# Design review: a minibinder for a Vespidae RGS domain-containing protein

The target is an RGS domain-containing protein from Vespidae, possibly a single domain of it.

Target sequence: MQAPLSRRTIGCIGKCTSGLKREELDQITDNITKTLTHPRGRQIFRRYLEQRNLRDNLECLDLYETCSEFIAKEQNTSSKDFNLESLTNDVTRMKELLEDLDGVPQIDLALLERFNDALNSESRITMLAVLENTRERLKDHLRRVHGSFKRYASEPCPISK

Starting binder sequence: SSEDLDDQLEELFEEFQYELVKILEEQGLGERAEELYDEFVQLAKEIREENWNDPNADEETLEEYRERLREFVDKVAQ

Predicted structure:
């Protein structure tokens, strides 16, 4: 067997089908923050992780996206329309997901204790702070693999058949 | 901006967020505290967008961001 399927597909799929100009691709892949804040960046990064079979990183990305959705939902709601039950459910769900996450040392027992403290506080501020810290810790883990992704994105796409 | 600069900016946000939350807890959590926290979140969003859109951002730019965050948190603390 000449080459694993994963190596061949990695060199082409995400970059070739993105529809992005080289300049746009370079900007989006420059660092983990730029990659994760751009929808196409997240999509290409996910495809890269899938093709490399990086299951722990894929789970980390899933939780980053879920955590980001919970934060965005609360930030797009007026403080006068704050719903404690809704945020409590989201924080509880995030804690459950984090407890099942393996291979991400940035998510430690101290952070999980902060989730318990936040839930007991019934405070919007404390709950948002723990979600935001969680999002950044998940991003920090993903930064470790992002260097390889940036290298992949900078290589010419093999167009040949 | 560079990967190191973006990482340093996110570390700044985390440091100032931690400090801010401690101040707000000491002053008393309530509607005013939530308004101030939302203002910090908006400030961080604005800075993040400025950094994203600035191809020439450098360490001097980072210090300007730090000064804005310091000024905000200091006002809350007084």
């Amino acid at each position: 067997m000449q080459a694993p399927l994963s190596r061949r597909t990695i060199g082409c799929i995400g970059k070739c089908t993105s529809g992005l100009k080289r300049e746009e691709l370079d900007q989006i892949t420059d660092n983990i923050t730029k990659t994760l804040t751009h929808p196409r960046g997240r999509q290409i990064f996910r495809r890269y992780l899938e093709q490399r079979n990086l299951r722990d990183n894929l789970e980390c990305l899933d939780l980053y996206e879920t955590c980001s959705e919970f934060i965005a939902k609360e930030q797009n709601t007026s403080s006068k329309d704050f719903n404690l039950e809704s945020l409590t459910n989201d924080v509880t769900r995030m804690k459950e997901l984090l407890e099942d996450l393996d291979g991400v040392p940035q998510i430690d027992l101290a952070l999980l204790e902060r989730f318990n403290d936040a839930l007991n506080s019934e405070s919007r501020i404390t709950m948002l702070a723990v979600l935001e810290n969680t999002r950044e810790r998940l991003k920090d883990h993903l930064r470790r693999v992002h260097g390889s992704f940036k290298r992949y994105a900078s290589e010419p796409c093999p167009i040949s058949k | 901006s560079s990967e190191d600069l973006d990482d340093q900016l996110e570390e700044l946000f985390e440091e100032f967020q931690y400090e801010l939350v401690k101040i707000l807890e000491e002053q008393g959590l309530g509607e005013r505290a939530e308004e101030l926290y939302d203002e910090f979140v908006q400030l961080a969003k604005e800075i993040r967008e400025e950094n994203w859109n600035d191809p020439n951002a450098d360490e001097e730019t980072l210090e300007e961001y730090r000064e804005r965050l310091r000024e905000f948190v200091d006002k809350v603390a007084q």

All structures and binding effects described here are computed, and none has been measured.

## Helix 2 and the middle of helix 1

The starting design serves as the template, the best design so far, against which a variant is compared. V41M replaces a valine in binder helix 2 that packs against target Q75. The interface after this substitution is plausibly less stable, and the template is kept. The model cannot place the variant reliably, so its contacts are unknown. A long, flexible methionine may fit poorly where a compact valine sits.

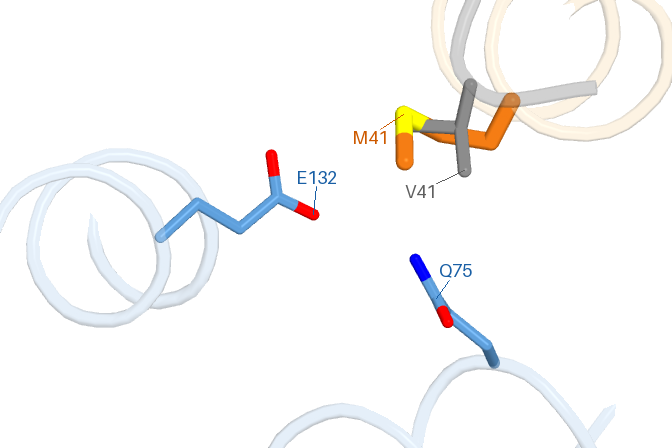
V41M is shown near target Q75 and E132, with the old side chain gray, the new one orange and target residues blue. Throughout, dashed lines are the polar contacts of just the one model drawn; the text follows the consensus of the predictions, so the two can differ.

E14N removes a negative charge from binder helix 1, where the glutamate only grazes target N133. The predicted interaction is undisturbed, and the substitution is not adopted. N14 packs against target E136, while the salt bridge between binder E10 and target K139 disappears. The gain and loss may offset each other, or both may be minor.

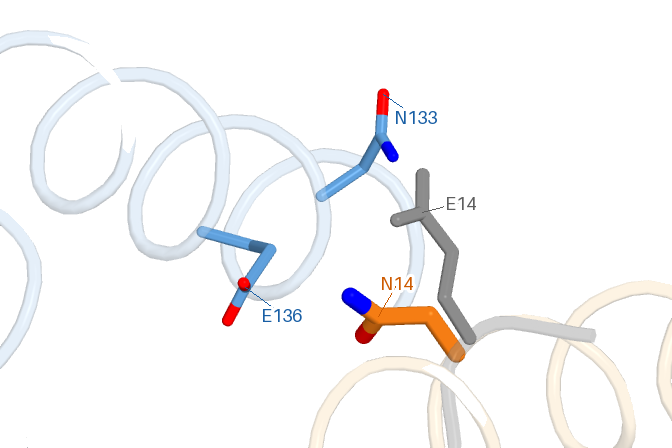
E14N is shown with target N133 and E136.

The next variant pairs E14T with Y37W. Binder E14 has only its light contact with target N133, whereas Y37, in helix 2, packs against target I125 and L128 and hydrogen-bonds to E132. In the model, this variant seems to bind about as strongly as the template, which stays. T14 brushes target N133 and E136, and W37 rests on I125 and A129 without the L128 contact or the E132 bond. Binder E10 again loses its bridge to target K139. Another aromatic ring appears acceptable at position 37, although neither substitution is tested alone.

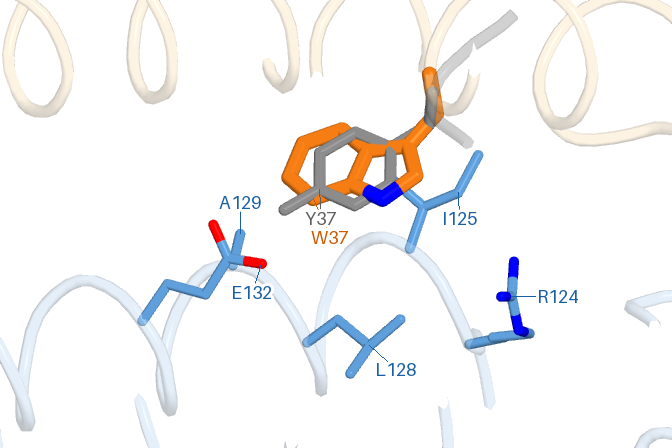
Y37W is shown with target R124, I125, L128, A129 and E132.

E34Y replaces a helix 2 glutamate that lies against target R124 and I125. The change is predicted to hurt binding and is dropped. No dependable bound structure emerges. A negative charge suits the neighborhood of an arginine, so losing it may be costly, though the bulk of the ring could also be responsible.

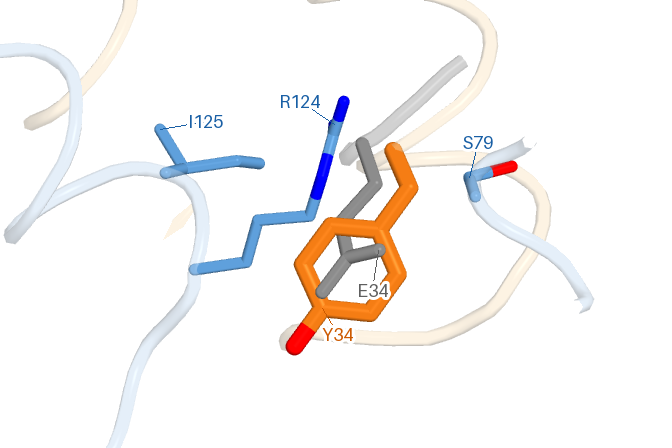
E34Y is shown with target S79, R124 and I125.

## Helix 1 and its flanking loops

E3D and L24I alter opposite ends of binder helix 1. E3 packs against target N31, and L24 only just reaches target I125. This variant's predicted affinity probably sinks below the template's, so neither substitution is kept. Its position on the target is uncertain. Aspartate has a shorter reach than glutamate, and isoleucine favors a helix less than leucine does, but the loss cannot be assigned to either one.

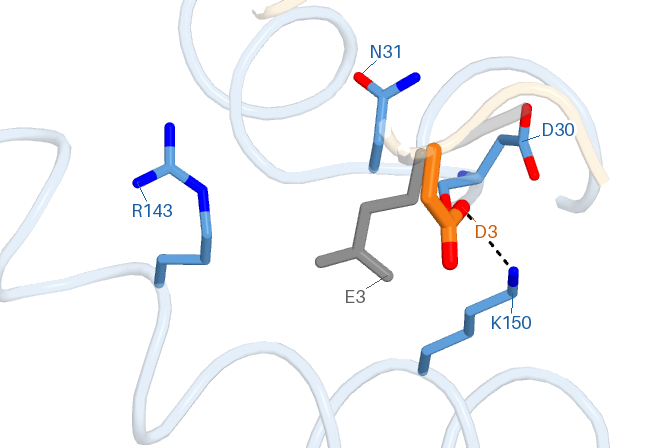
E3D is shown with target D30, N31, R143 and K150.

S1N changes the binder's first residue, whose backbone hydrogen-bonds to target K34. The modelled interface is plausibly as stable as before, and the template is unchanged. N1 makes no lasting contact with the target, and binder E10 loses its salt bridge to target K139. A chain end is often mobile, which may explain why its hydrogen bond seems dispensable.

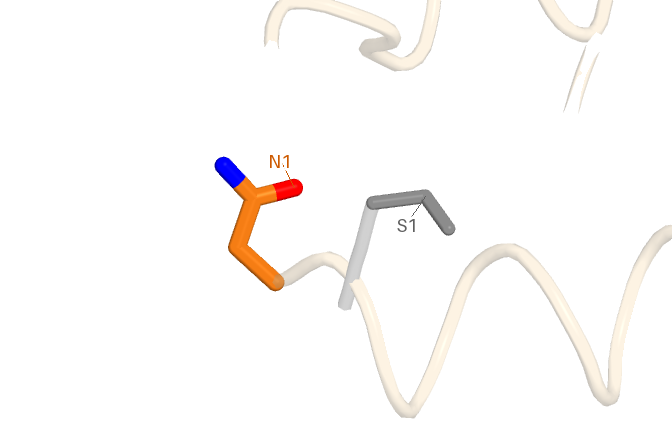
S1N is shown with the old binder laid onto the new pose, and no target residue is near enough to draw.

E10L puts a hydrophobic side chain in place of a helix 1 glutamate that forms a salt bridge with target K139 but also sits close to the like charge of target E136. Due to E10L, the predicted interaction is undermined, and the substitution is set aside. The model settles on no clear binding arrangement. Losing the bridge is unlikely to be the whole reason, since earlier variants lose it without an evident cost. Leucine may instead be a poor neighbor for charged groups that need water or a polar partner.

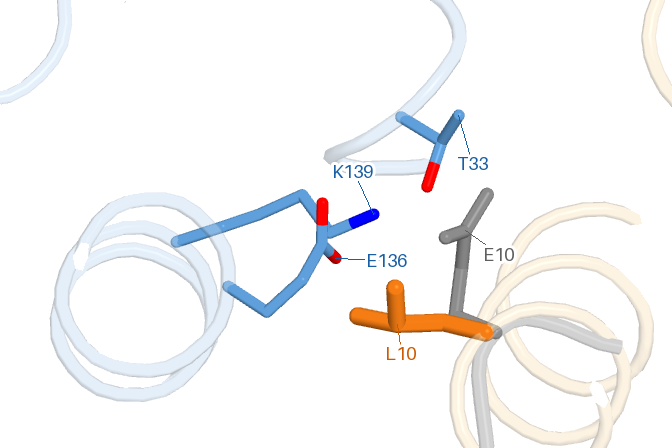
E10L is shown with target T33, E136 and K139, with the variant laid onto the earlier design's pose.

E10M replaces the same glutamate, beside target E136 and K139, with an unbranched, more flexible side chain. This variant seems to bind less strongly than the template in the prediction and is not kept. It too lacks a trustworthy bound structure. Two differently shaped hydrophobic residues fare alike, which suggests that this site disfavors nonpolar side chains.

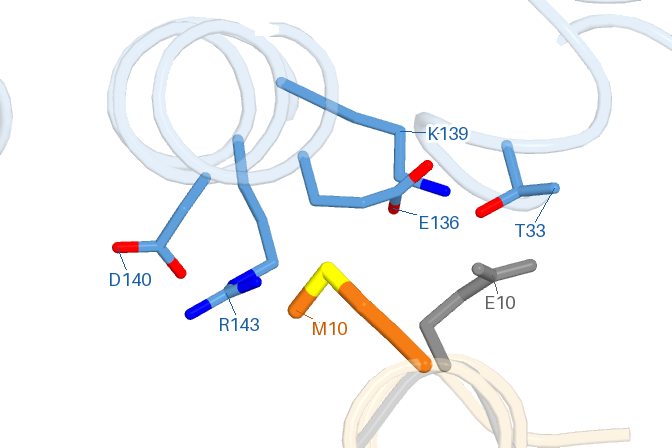
E10M is shown with target T33, E136, K139, D140 and R143.

E25I replaces a helix 1 glutamate that makes only glancing contact with target T126. The change is computed to be neutral for binding, and the template stands. I25 remains just as peripheral. Elsewhere, binder Y37 trades target L128 for A129, binder D6 loses its hydrogen bond to target N31, and binder E10 loses its bridge to target K139. Position 25 probably lies too far toward the rim for added hydrophobicity to count.

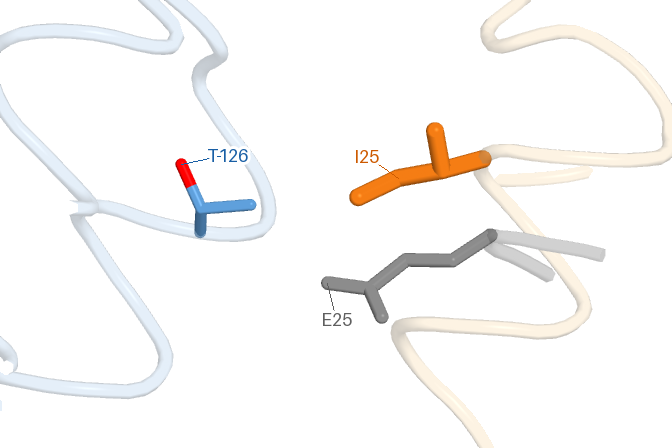
E25I is shown with target T126.

L29F enlarges a residue in the loop between the binder's helices, where leucine skims target S123, I125 and T126. The variant's predicted affinity probably rises above the template's, and it becomes the new template. F29 packs against target S123 and I125. The broad ring likely fills space that leucine leaves open, covering more of the hydrophobic I125 side chain.

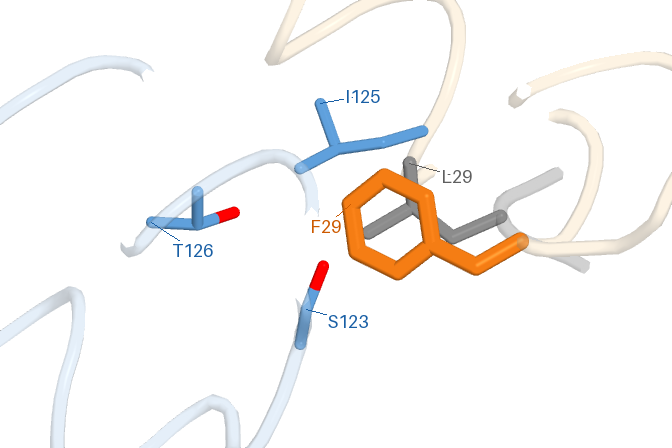
L29F is shown with target S123, I125 and T126.

## The central turns of helix 1

E10S and Y18D are introduced together. In the current template, binder E10 still lies near the like charge of target E136 but no longer bridges to K139, and binder Y18 has no consistent target contact. The modelled interface after these substitutions is plausibly far more stable, and both enter the template.

S10 hydrogen-bonds to target E136, while D18 forms a salt bridge with target R114 and a hydrogen bond with N133. The start of the helix also gains hydrogen bonds, from binder S2 to target D30 and N31 and from binder E3 to the backbone of target I32. Serine plausibly relieves repulsion while staying polar, unlike leucine or methionine, and aspartate supplies a partner for an arginine. Neither is tested alone, so the credit belongs to the pair.

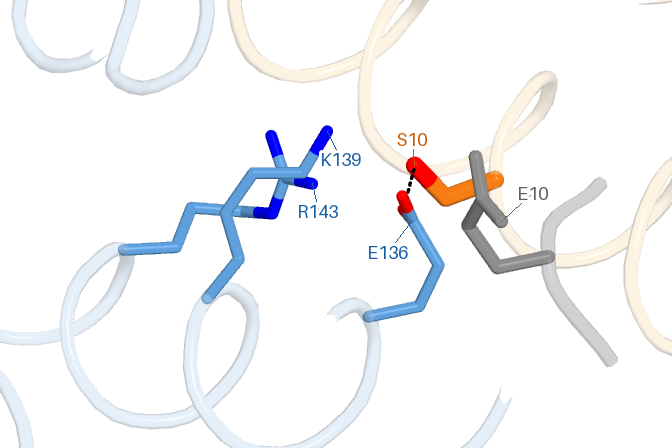
E10S is shown with target E136, K139 and R143.

V21F enlarges a helix 1 valine that packs against target I125. Due to V21F, the predicted interaction is severely undermined, and valine stays. The variant cannot be positioned with confidence. Valine already reaches I125, so a ring here probably crowds the interface, whereas at position 29 there seems to be room for one.

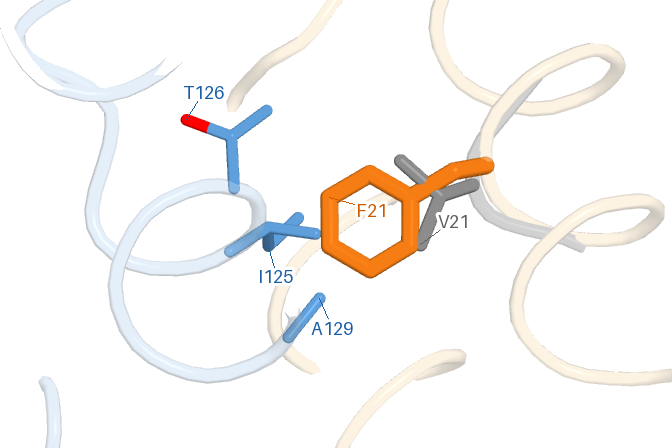
V21F is shown with target I125, T126 and A129, with the variant laid onto the earlier design's pose.

F13K places a positive charge at a helix 1 position where phenylalanine makes no sustained contact with the target. The modelled variant seems to bind more strongly than the template and takes its place. K13 forms salt bridges with target E132 and E136, although it also approaches the like charge of R135. Binder E14 gains a salt bridge with target R114, and binder Y37 gains packing against target A129. Attraction to the two glutamates likely outweighs repulsion from the arginine.

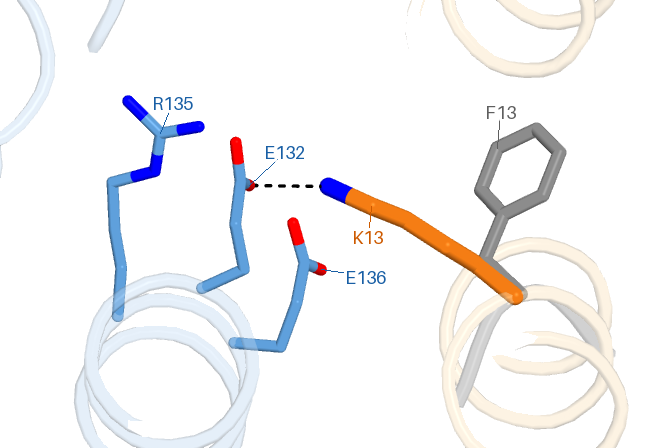
F13K is shown with target E132, R135 and E136.

F16Y adds a hydroxyl to another helix 1 phenylalanine that has no regular target contact. The change is predicted to be neutral for binding and is not carried forward. Y16 does not engage the target either, so the hydroxyl presumably finds no partner across the interface.

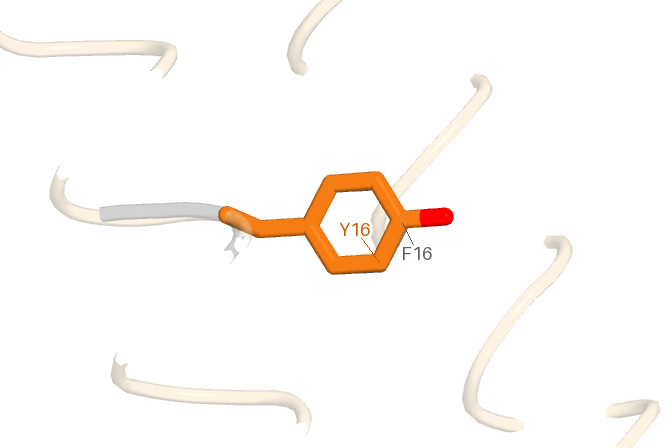
F16Y is shown with no target residue close enough to draw.

## The target-facing side of helix 2

W52L shrinks a helix 2 tryptophan that lies against target T33, K34 and T37. The variant's computed affinity probably stays level with the template's, and tryptophan is retained. L52 keeps the contacts with target T33 and K34 but loses T37. A medium-sized hydrophobic side chain appears sufficient for this patch.

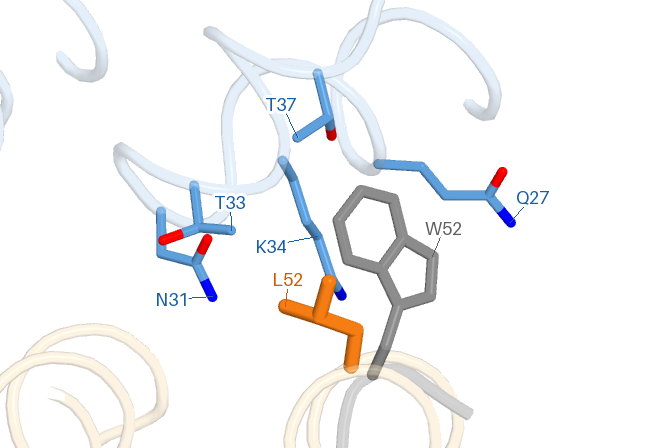
W52L is shown with target Q27, N31, T33, K34 and T37.

D38F and E49T both remove negative charges from binder helix 2. D38 forms a salt bridge with target R124, while E49 has no persistent target contact. The predicted interface is plausibly as stable as before, and neither substitution is adopted. F38 packs against target R124 and L128, and T49 stays out of contact. Binder K13 gains packing against target E136, binder E34 hydrogen-bonds to target S79, and binder R48 touches target T33 as W52 loses it. The new packing may compensate for the lost salt bridge, though the pair is only assessed together.

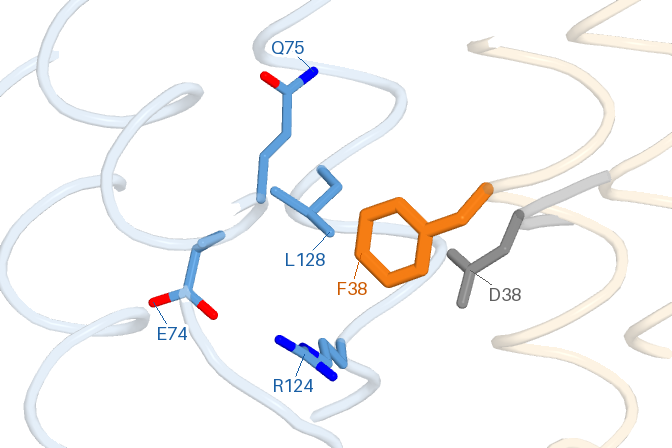
D38F is shown with target E74, Q75, R124 and L128.

## The resulting interface

The best design carries L29F, E10S, Y18D and F13K. It is predicted to bind far better than the starting design, and its interface is modelled with confidence.

Best binder sequence: SSEDLDDQLSELKEEFQDELVKILEEQGFGERAEELYDEFVQLAKEIREENWNDPNADEETLEEYRERLREFVDKVAQ

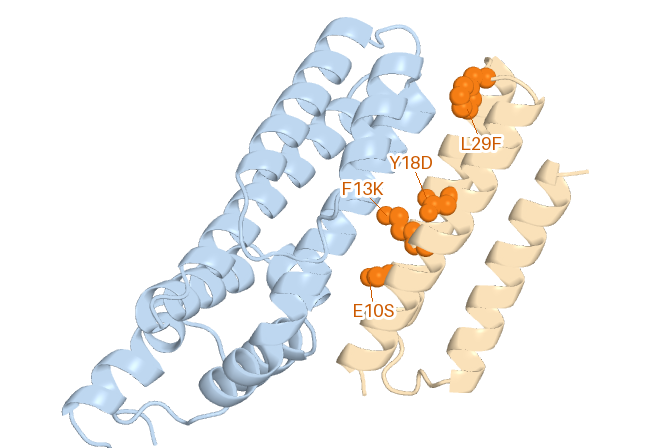
The whole final complex is shown with the target pale blue, the binder pale orange and the side chains that differ from the start as orange spheres.

The predictions favor a polar helix 1 whose charges match the target's. That means a small hydrogen-bonding residue at binder position 10 facing target E136, and a positive residue at 13 for target E132 and E136. An acidic residue at 18 suits target R114 and N133, though it is assessed only together with S10. Binder E14 bridges to target R114 and R137 in the best design, so its earlier tolerance of substitution may no longer hold. Near the N terminus, binder E3, D6 and D7 pair with target R143, and S2 bonds to target D30 and N31.

Around target I125, the predictions favor hydrophobic side chains sized to the available space: a compact valine at binder position 21, a phenylalanine at 29 and an aromatic ring at 37. Binder E34 is best left acidic beside target R124. Position 38 appears to accept either a salt bridge or packing against that arginine, and position 52 accepts leucine or tryptophan against target T33 and K34. The substitutions tried at positions 1, 16 and 25 bring no predicted gain.

The predictions argue against hydrophobic residues at binder position 10, a ring at 21, tyrosine at 34, methionine at 41, and E3D combined with L24I.